Side-chain replacements in a nanobody designed against maize PYRD

The target was the chloroplastic riboflavin biosynthesis protein PYRD from Zea mays.

Target sequence: PRLAAGALSGRCQAQAAGDLDDAHYMRRCVELARKAAGHTSPNPMVGCVIVRDGRVVGEGFHPKAGQPHAEVFALRDAGNLAENATAYVSLEPCNHYGRTPPCTEALINAKVKEVVVGMTDPNPIVASKGIEKLQGAGISVRVGVEEALCRKLNEAYIHRMLTGKAFATLRATLSMNGIITNQIGKGADQSGGYYSQLMKEYDGVIISSDLAKMSALPLSREAGTNQPLCIIIAQGESSRLHIPSLSQEHASRAIVLADSPVTVEPAGVEVAVFRQIDLESILQLLAQRGLCSVLVDFREAGESFASLLNDFQEDKLVQKVVVEVLPFWLASDGLSNLAFGGSQSFPLKNLELRDVNGSVLLEGYV

Starting nanobody, numbered sequentially along the chain: EVQLVESGGGLVQPGRSLTLSCAASGFTFSEYSTSWYRQAPGKQRELVATIRKGSTLYADSVKGRFTISRDNAKNSIYLQMNSLRPEDTALYYCVVKGYEITNQKYKYLDYWGQGTQVTVSS

Predicted starting complex, target first:
Amino acid sequence: PRLAAGALSGRCQAQAAGDLDDAHYMRRCVELARKAAGHTSPNPMVGCVIVRDGRVVGEGFHPKAGQPHAEVFALRDAGNLAENATAYVSLEPCNHYGRTPPCTEALINAKVKEVVVGMTDPNPIVASKGIEKLQGAGISVRVGVEEALCRKLNEAYIHRMLTGKAFATLRATLSMNGIITNQIGKGADQSGGYYSQLMKEYDGVIISSDLAKMSALPLSREAGTNQPLCIIIAQGESSRLHIPSLSQEHASRAIVLADSPVTVEPAGVEVAVFRQIDLESILQLLAQRGLCSVLVDFREAGESFASLLNDFQEDKLVQKVVVEVLPFWLASDGLSNLAFGGSQSFPLKNLELRDVNGSVLLEGYV
Amino acid sequence: EVQLVESGGGLVQPGRSLTLSCAASGFTFSEYSTSWYRQAPGKQRELVATIRKGSTLYADSVKGRFTISRDNAKNSIYLQMNSLRPEDTALYYCVVKGYEITNQKYKYLDYWGQGTQVTVSS
Repeated sequence: PRLAAGALSGRCQAQAAGDLDDAHYMRRCVELARKAAGHTSPNPMVGCVIVRDGRVVGEGFHPKAGQPHAEVFALRDAGNLAENATAYVSLEPCNHYGRTPPCTEALINAKVKEVVVGMTDPNPIVASKGIEKLQGAGISVRVGVEEALCRKLNEAYIHRMLTGKAFATLRATLSMNGIITNQIGKGADQSGGYYSQLMKEYDGVIISSDLAKMSALPLSREAGTNQPLCIIIAQGESSRLHIPSLSQEHASRAIVLADSPVTVEPAGVEVAVFRQIDLESILQLLAQRGLCSVLVDFREAGESFASLLNDFQEDKLVQKVVVEVLPFWLASDGLSNLAFGGSQSFPLKNLELRDVNGSVLLEGYV
Repeated sequence: EVQLVESGGGLVQPGRSLTLSCAASGFTFSEYSTSWYRQAPGKQRELVATIRKGSTLYADSVKGRFTISRDNAKNSIYLQMNSLRPEDTALYYCVVKGYEITNQKYKYLDYWGQGTQVTVSS
């Protein structure tokens, strides 16, 4: 049984009320930002909450690339109540002119008293410029509230800004006894399921040619979503590849990366030929095409596809691992494992888990 | 051209009621946070009430006595003032502040009406 809330919460809340309120409002910024998941790439997801006298008076988020930033929507919502208010924003306000005046000027013109920032802009060219502009105008600025949460929100954007490369996640499925399986958990690929959500969140998904020949291409079933580019890896293949689930009118949803010339059915699917396919070359090509995030969906993997993932931890090629553990104990007759070759063991960082319709979804960072 | 026109002010006895109206031309109230401010003689302007997207906020000095409302069909906002006190004597302004967002651009709006006088005295 817990202690009476009044006794413990009274003293602790009074001493830390401001800090706890800050975290609360910043978490709301993150919640708002997530409403635009799958719609802002290459821009980050950003939320803003304006607070006056302990009350939320305005909220906003960046809905998609090309639209105003979160701060402007929140200021519109707050109206005249933004004056002398505190603005919470998950990412440092921009301070450069584009098609519109910068968000720093919008906050200054609204006469906000204080701005609380979740994280500074990871782009080294503009980092801290927004904070400096606000401070120069007499606005109090605090930085770092819920910083870890704000960084996780935009981990792909941060990776892209710091490295120039796409953020890569490896996804695999295991039985309870550790056997690699080609299944996806019950309901995971339906609306609201974790797999459907992943397809909404990533710009591209990398799959084997075997999967493409045997199954529907990965897609999100979330309403109003942008579908990921499907990147099909064809190695050591015959001169033909048939993708039965793909219609010619949707050929632009897929690209085939092959180690020799291949004719793809349906017509119109782009083919890129490499003399040698490796994960680094794939990720470089995808970054050049503007993808900020890619998911490697490890299903129906033959030896060639699996070998792409040998020592995937090296050179920061893969940042994140997502493993679904199914509630089955499989017979151990000759079943393949995850084929991650290499001579080194390494720990995963920041392990998290959640229950997803009877399966366990594990994620960790390389 | 944006115009805000207040009406309904006057001389009333303490304890009585009065309704202020504000009609707008040149923009639509339903898109913005709109407010009533007041300025008593020798005092600074103070926020009285605001309405945004169906939510309302009131200054402590008027809470429970004043009610702000909006009629989108008539593009008007109202301030119902009950149980008036002599300290409510002031010039009352209809105010729109905020940002207009159009086609990926924005601009700041700062519009005030000319005010309507409310005098509470016996």

All structures and binding outcomes described here were computed, not measured.

Step 1 made four replacements in the binder: Ser35 to Gly in CDR1, Thr50 to Ala in CDR2, and Val96 to Leu and Gln104 to Thr in CDR3. In terms of predicted binding, the set was a clear improvement over the start, and it became the current lead. The starting nanobody could not be placed reliably on the target. Now its Ala50 rested against target Leu81 and its Thr104 against target Gly66, while Gly35 and Leu96 grazed target Asn80. Smaller side chains may have allowed a closer approach, but no single replacement could be credited.

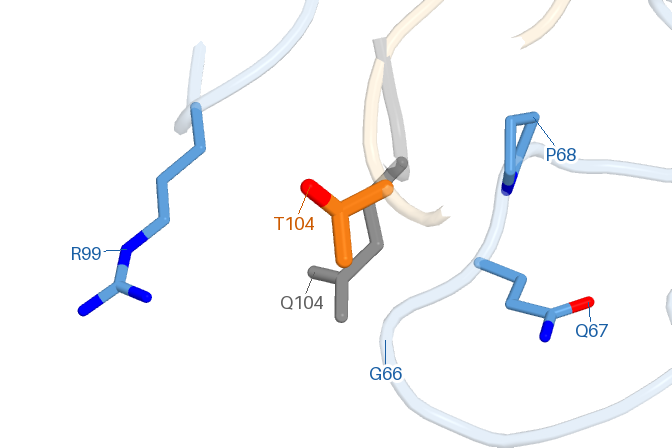
Gln104 to Thr, with the old side chain in gray, the new one in orange, and target Gly66, Gln67, Pro68 and Arg99 in blue. Dashes in these pictures mark polar contacts in a single prediction; a bond that most other predictions lack is treated as absent in the text.

Step 2 changed Val95 to His and Tyr99 to Ile in CDR3. For binding the target, the pair was predicted to leave the binder on par with the current lead, which was retained. Ile99 kept the tyrosine's packing on the target helix bearing Val72, Leu75 and Arg76, but lost both packing and a hydrogen bond at target Ala106. Position 95 lost its backbone hydrogen bond to target Asn80. New contacts, including a bond from binder Tyr108 to the Ala106 backbone, may have compensated.

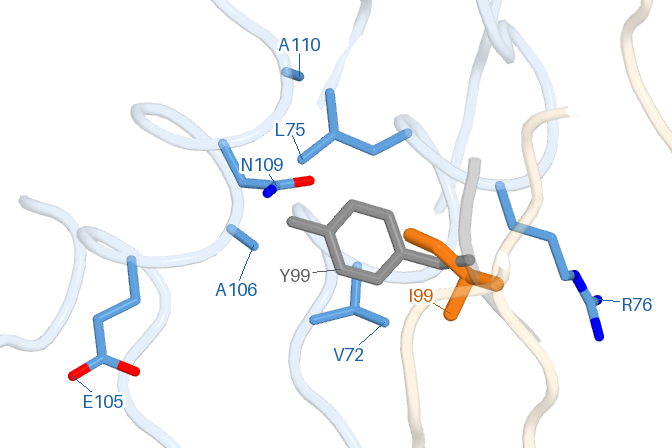
Tyr99 to Ile beside target Val72, Leu75, Arg76 and Ala106.

Step 3 assessed Gly35 to Asn with Thr104 to Gln; the modelled binder fell far short of the current lead. Gly35 had lain just within reach of target Asn80, and Thr104 had sat against target Gly66. With both enlarged, no dependable binding arrangement emerged. Crowding at either site was a plausible cause.

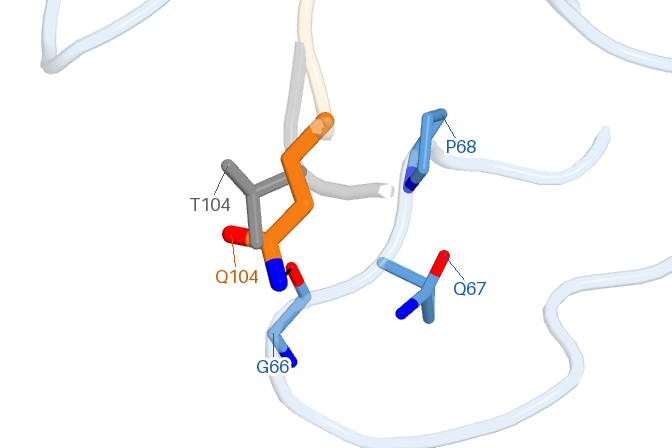
Thr104 to Gln near target Gly66, Gln67 and Pro68.

Step 4, Leu96 to Asp in CDR3, was computed to be strongly unfavorable for binding relative to the current lead. The binder's placement became uncertain, although leucine had only brushed target Asn80. That contact did not explain the loss; perhaps leucine supported the loop's shape in a way that a short, charged side chain could not.

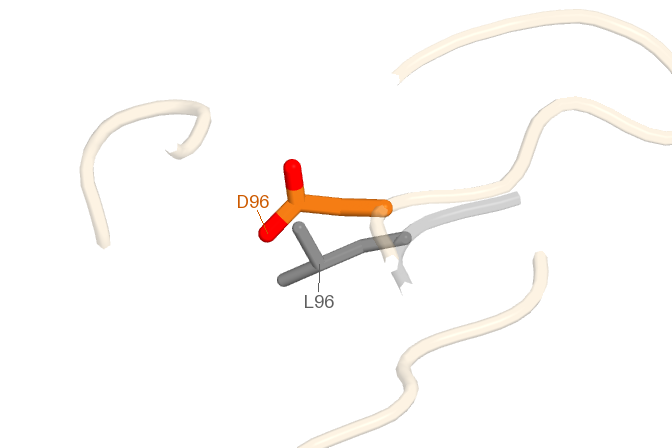
Leu96 to Asp, with the old binder laid onto the new pose and no target residue near enough to draw.

Step 5 combined Gly35 to Ala, Ala50 to Thr and Thr104 to Gln. With these replacements, affinity was expected to fall far below that of the current lead. The original residues had met target Asn80, Leu81 and Gly66, respectively, and the variant had no reliable fit. As in step 3, positions 35 and 104 grew together, so their effects could not be separated.

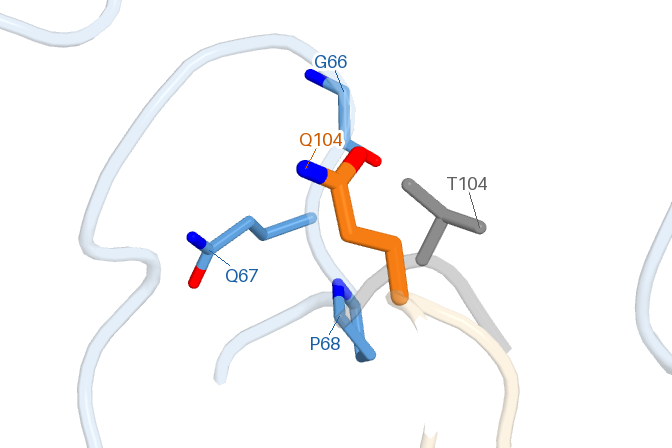
Thr104 to Gln alongside target Gly66, Gln67 and Pro68.

Step 6 changed Tyr99 to Trp alone. In terms of predicted binding, this was a large setback from the current lead. Tyrosine had spanned two target helices, packing against Val72, Leu75, Arg76 and Ala106 and hydrogen bonding to the Ala106 backbone. Tryptophan gave no convincing complex. Since the smaller isoleucine had been tolerated in step 2, the double ring was probably too bulky.

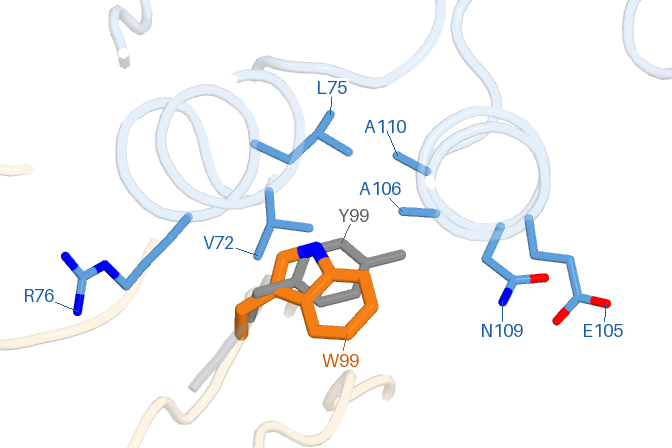
Tyr99 to Trp among target Val72, Leu75, Arg76 and Ala106.

Step 7 changed Val95 to Ala and Asn103 to Gly in CDR3. The pair made the binder slightly superior in modelled binding, and both replacements entered the current lead. The contacts offered no explanation. Position 103 still only skimmed target Gln67 and Pro68, while hydrogen bonds were lost from binder position 95 to target Asn80 and from binder Tyr37 to target Glu83.

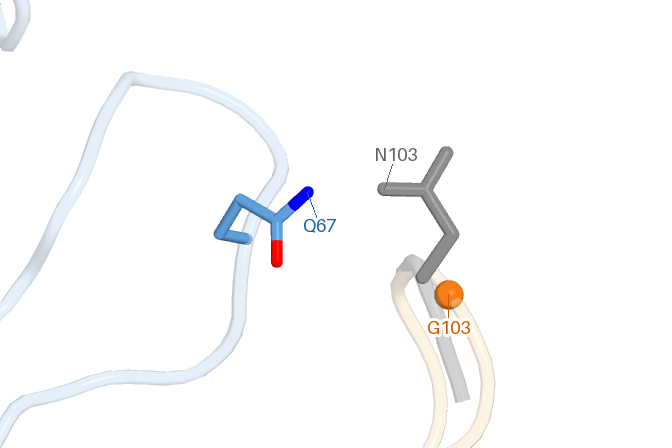
Asn103 to Gly next to target Gln67.

Step 8 assessed binder Arg52 to Glu in CDR2; the variant was predicted to underperform the current lead by a wide margin. Arginine had formed a salt bridge with target Asp77, bonded to the backbones of target Val57 and Asp77, and packed against both and Leu81. With glutamate, no trustworthy placement remained. A carboxylate would probably repel Asp77 and could not donate hydrogen bonds to backbone carbonyls.

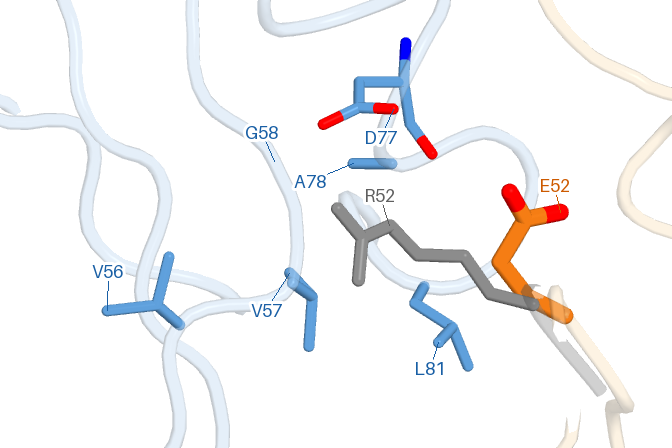
Binder Arg52 to Glu with target Val57, Asp77, Ala78 and Leu81.

Step 9, binder Arg52 to Gln, had essentially no computed effect on binding, and the current lead stood. Glutamine kept only the bond to the target Asp77 backbone, and binder positions 52 and 53 both lost their salt bridges to that residue. Meanwhile, binder Ser33 and Thr34 gained hydrogen bonds to target Asn80, and Tyr37 regained its bond to target Glu83. Positive charge at position 52 thus seemed dispensable.

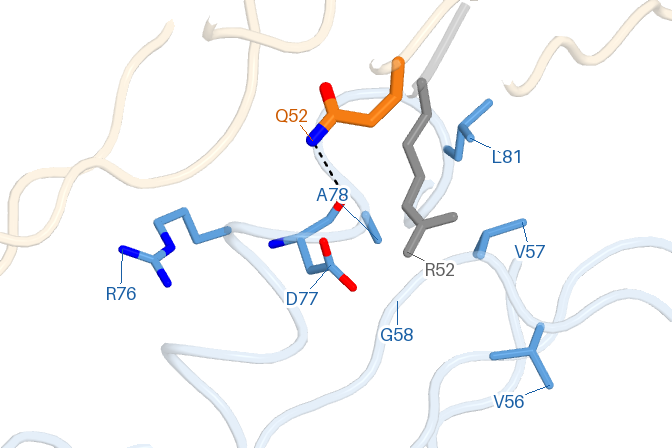
Binder Arg52 to Gln with target Val57, Arg76, Asp77 and Leu81.

Step 10 paired Ala95 to Val with Lys97 to Met in CDR3. A binder carrying both was expected to have much lower affinity than the current lead. Lys97 had packed against target Asn80, held it through backbone hydrogen bonds and formed a salt bridge with target Glu83. The variant could not be positioned with confidence. Because Val95 had served in an earlier lead, losing the lysine was the likelier cause.

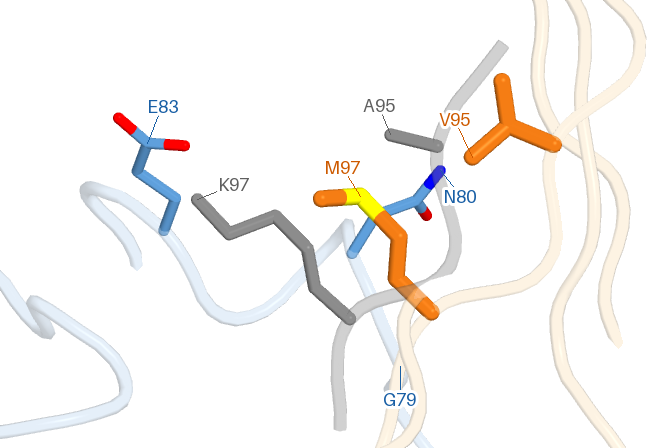
Lys97 to Met and Ala95 to Val near target Gly79, Asn80 and Glu83.

Step 11 changed binder Arg52 to Asn. In terms of predicted binding, this was a large improvement over the current lead, and it was carried forward. Asparagine hydrogen bonded to the backbones of target Val57 and Asp77, added that of Ala78, and stayed against Leu81. As with glutamine, the salt bridges to Asp77 disappeared and binder Ser33 and Thr34 engaged target Asn80. The advantage therefore probably lay in geometry: an amide one methylene shorter than glutamine appeared better placed to meet this patch of backbone.

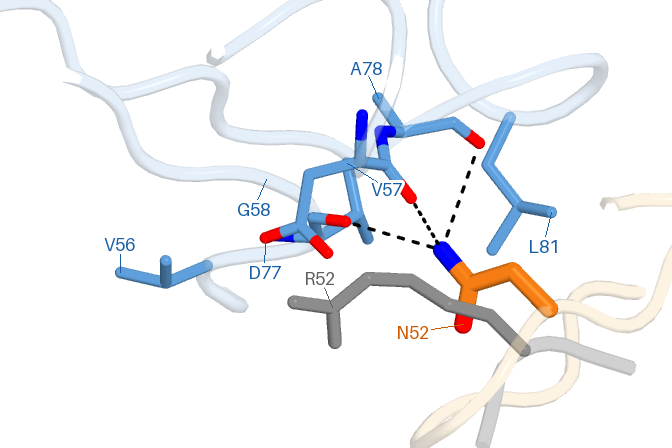
Binder Arg52 to Asn with target Val57, Asp77, Ala78 and Leu81.

Step 12 made replacements in all three binder loops: Ser33 to Tyr, Thr34 to Asn, Asn52 to Tyr and Tyr108 to Gln. Together they were predicted to make binding far inferior to that of the current lead. Ser33 and Thr34 had bonded to target Asn80, Asn52 to the backbone patch, and Tyr108 to target Asn109. No credible interface remained. Rings at positions 33 and 52 may have overfilled tight sites, though no replacement was isolated.

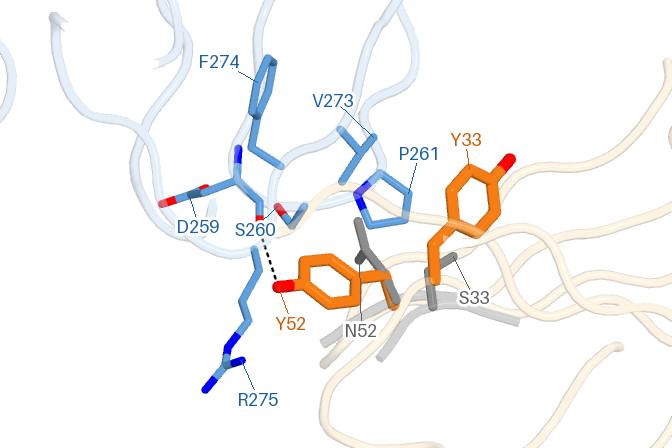
Asn52 to Tyr and Ser33 to Tyr, with the old binder laid onto the new pose, near target Asp259, Pro261, Phe274 and Arg275.

Step 13 assessed Thr56 to Tyr and Leu57 to Trp in CDR2, with Ala95 to Glu and Tyr99 to Val in CDR3; the modelled binder greatly underperformed the current lead. Position 56 lost its backbone bond to target Arg55, whereas Trp57 preserved leucine's packing on target Arg52 and Leu81. Glu95 bonded to target Asn80 but brought negative charge near target Glu83. Val99 reached only target Arg76. Lost contacts and repulsion could both have contributed.

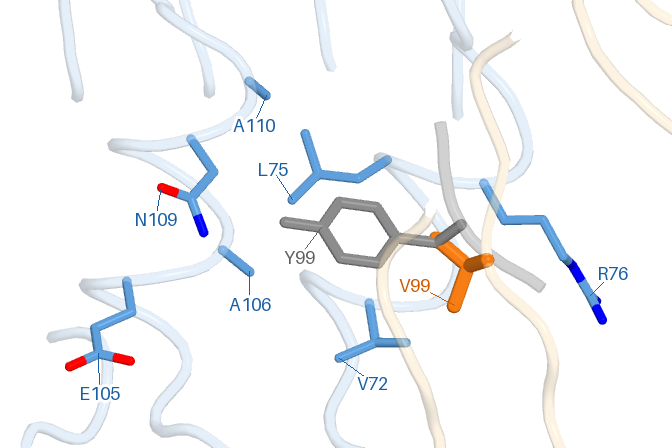
Tyr99 to Val with target Val72, Leu75, Arg76 and Ala106.

Step 14, Lys97 to Thr, was computed to be strongly unfavorable for binding compared with the current lead. Threonine hydrogen bonded to target Asn80 but lacked lysine's packing and backbone pairing there. Binder Ser33, Ala50 and Asn52 also lost contacts with target Asn80, Leu81 and Val57, respectively. Taken with step 10, this suggested that lysine's length and charged tip helped seat the wider interface, despite the like charge of nearby target Lys111.

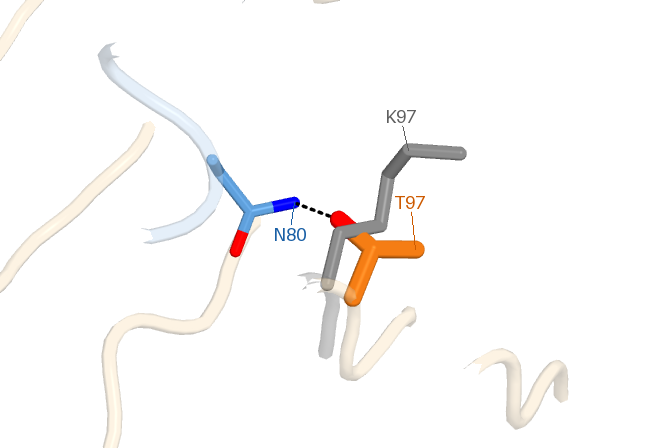
Lys97 to Thr beside target Asn80.

The best design overall came from step 11 and carried Gly35, Ala50, Asn52, Ala95, Leu96, Gly103 and Thr104. It was predicted to bind far better than the start, with moderate confidence in its interface.

Final sequence: EVQLVESGGGLVQPGRSLTLSCAASGFTFSEYSTGWYRQAPGKQRELVAAINKGSTLYADSVKGRFTISRDNAKNSIYLQMNSLRPEDTALYYCALKGYEITGTKYKYLDYWGQGTQVTVSS

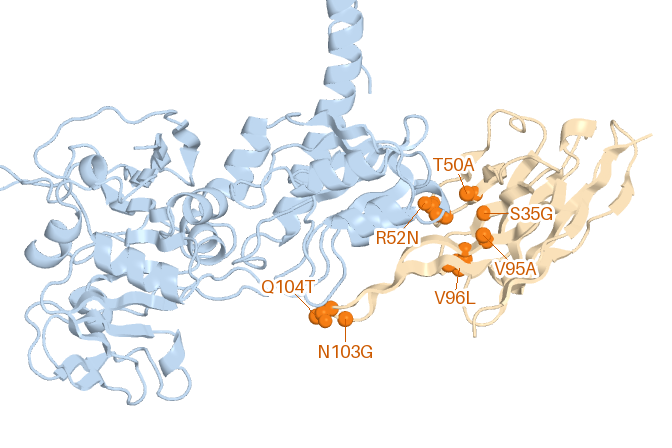
The whole final complex, with the target in pale blue, the binder in pale orange, and side chains that differ from the start as orange spheres.

The predictions favored a binder that surrounded target Asn80, using Ser33, framework Tyr37, Lys97 and the backbones of Thr34 and Ala95, while Ala50 and Leu57 covered target Leu81. At binder position 52 they preferred a short, neutral amide bonded to target backbone over a salt bridge. In CDR3, Tyr99 bridged two target helices, Ile101 and Tyr106 covered target Pro68 and Val72, and Tyr108 met target Asn109, although positions 101 and 106 were never varied.

Single replacements argued against acidic residues at binder positions 52 and 96, tryptophan at 99 and threonine at 97. Less certainly, because the evidence came from combined replacements, the predictions favored keeping positions 33, 35, 50 and 104 small and avoiding glutamate at 95, methionine at 97 and valine at 99.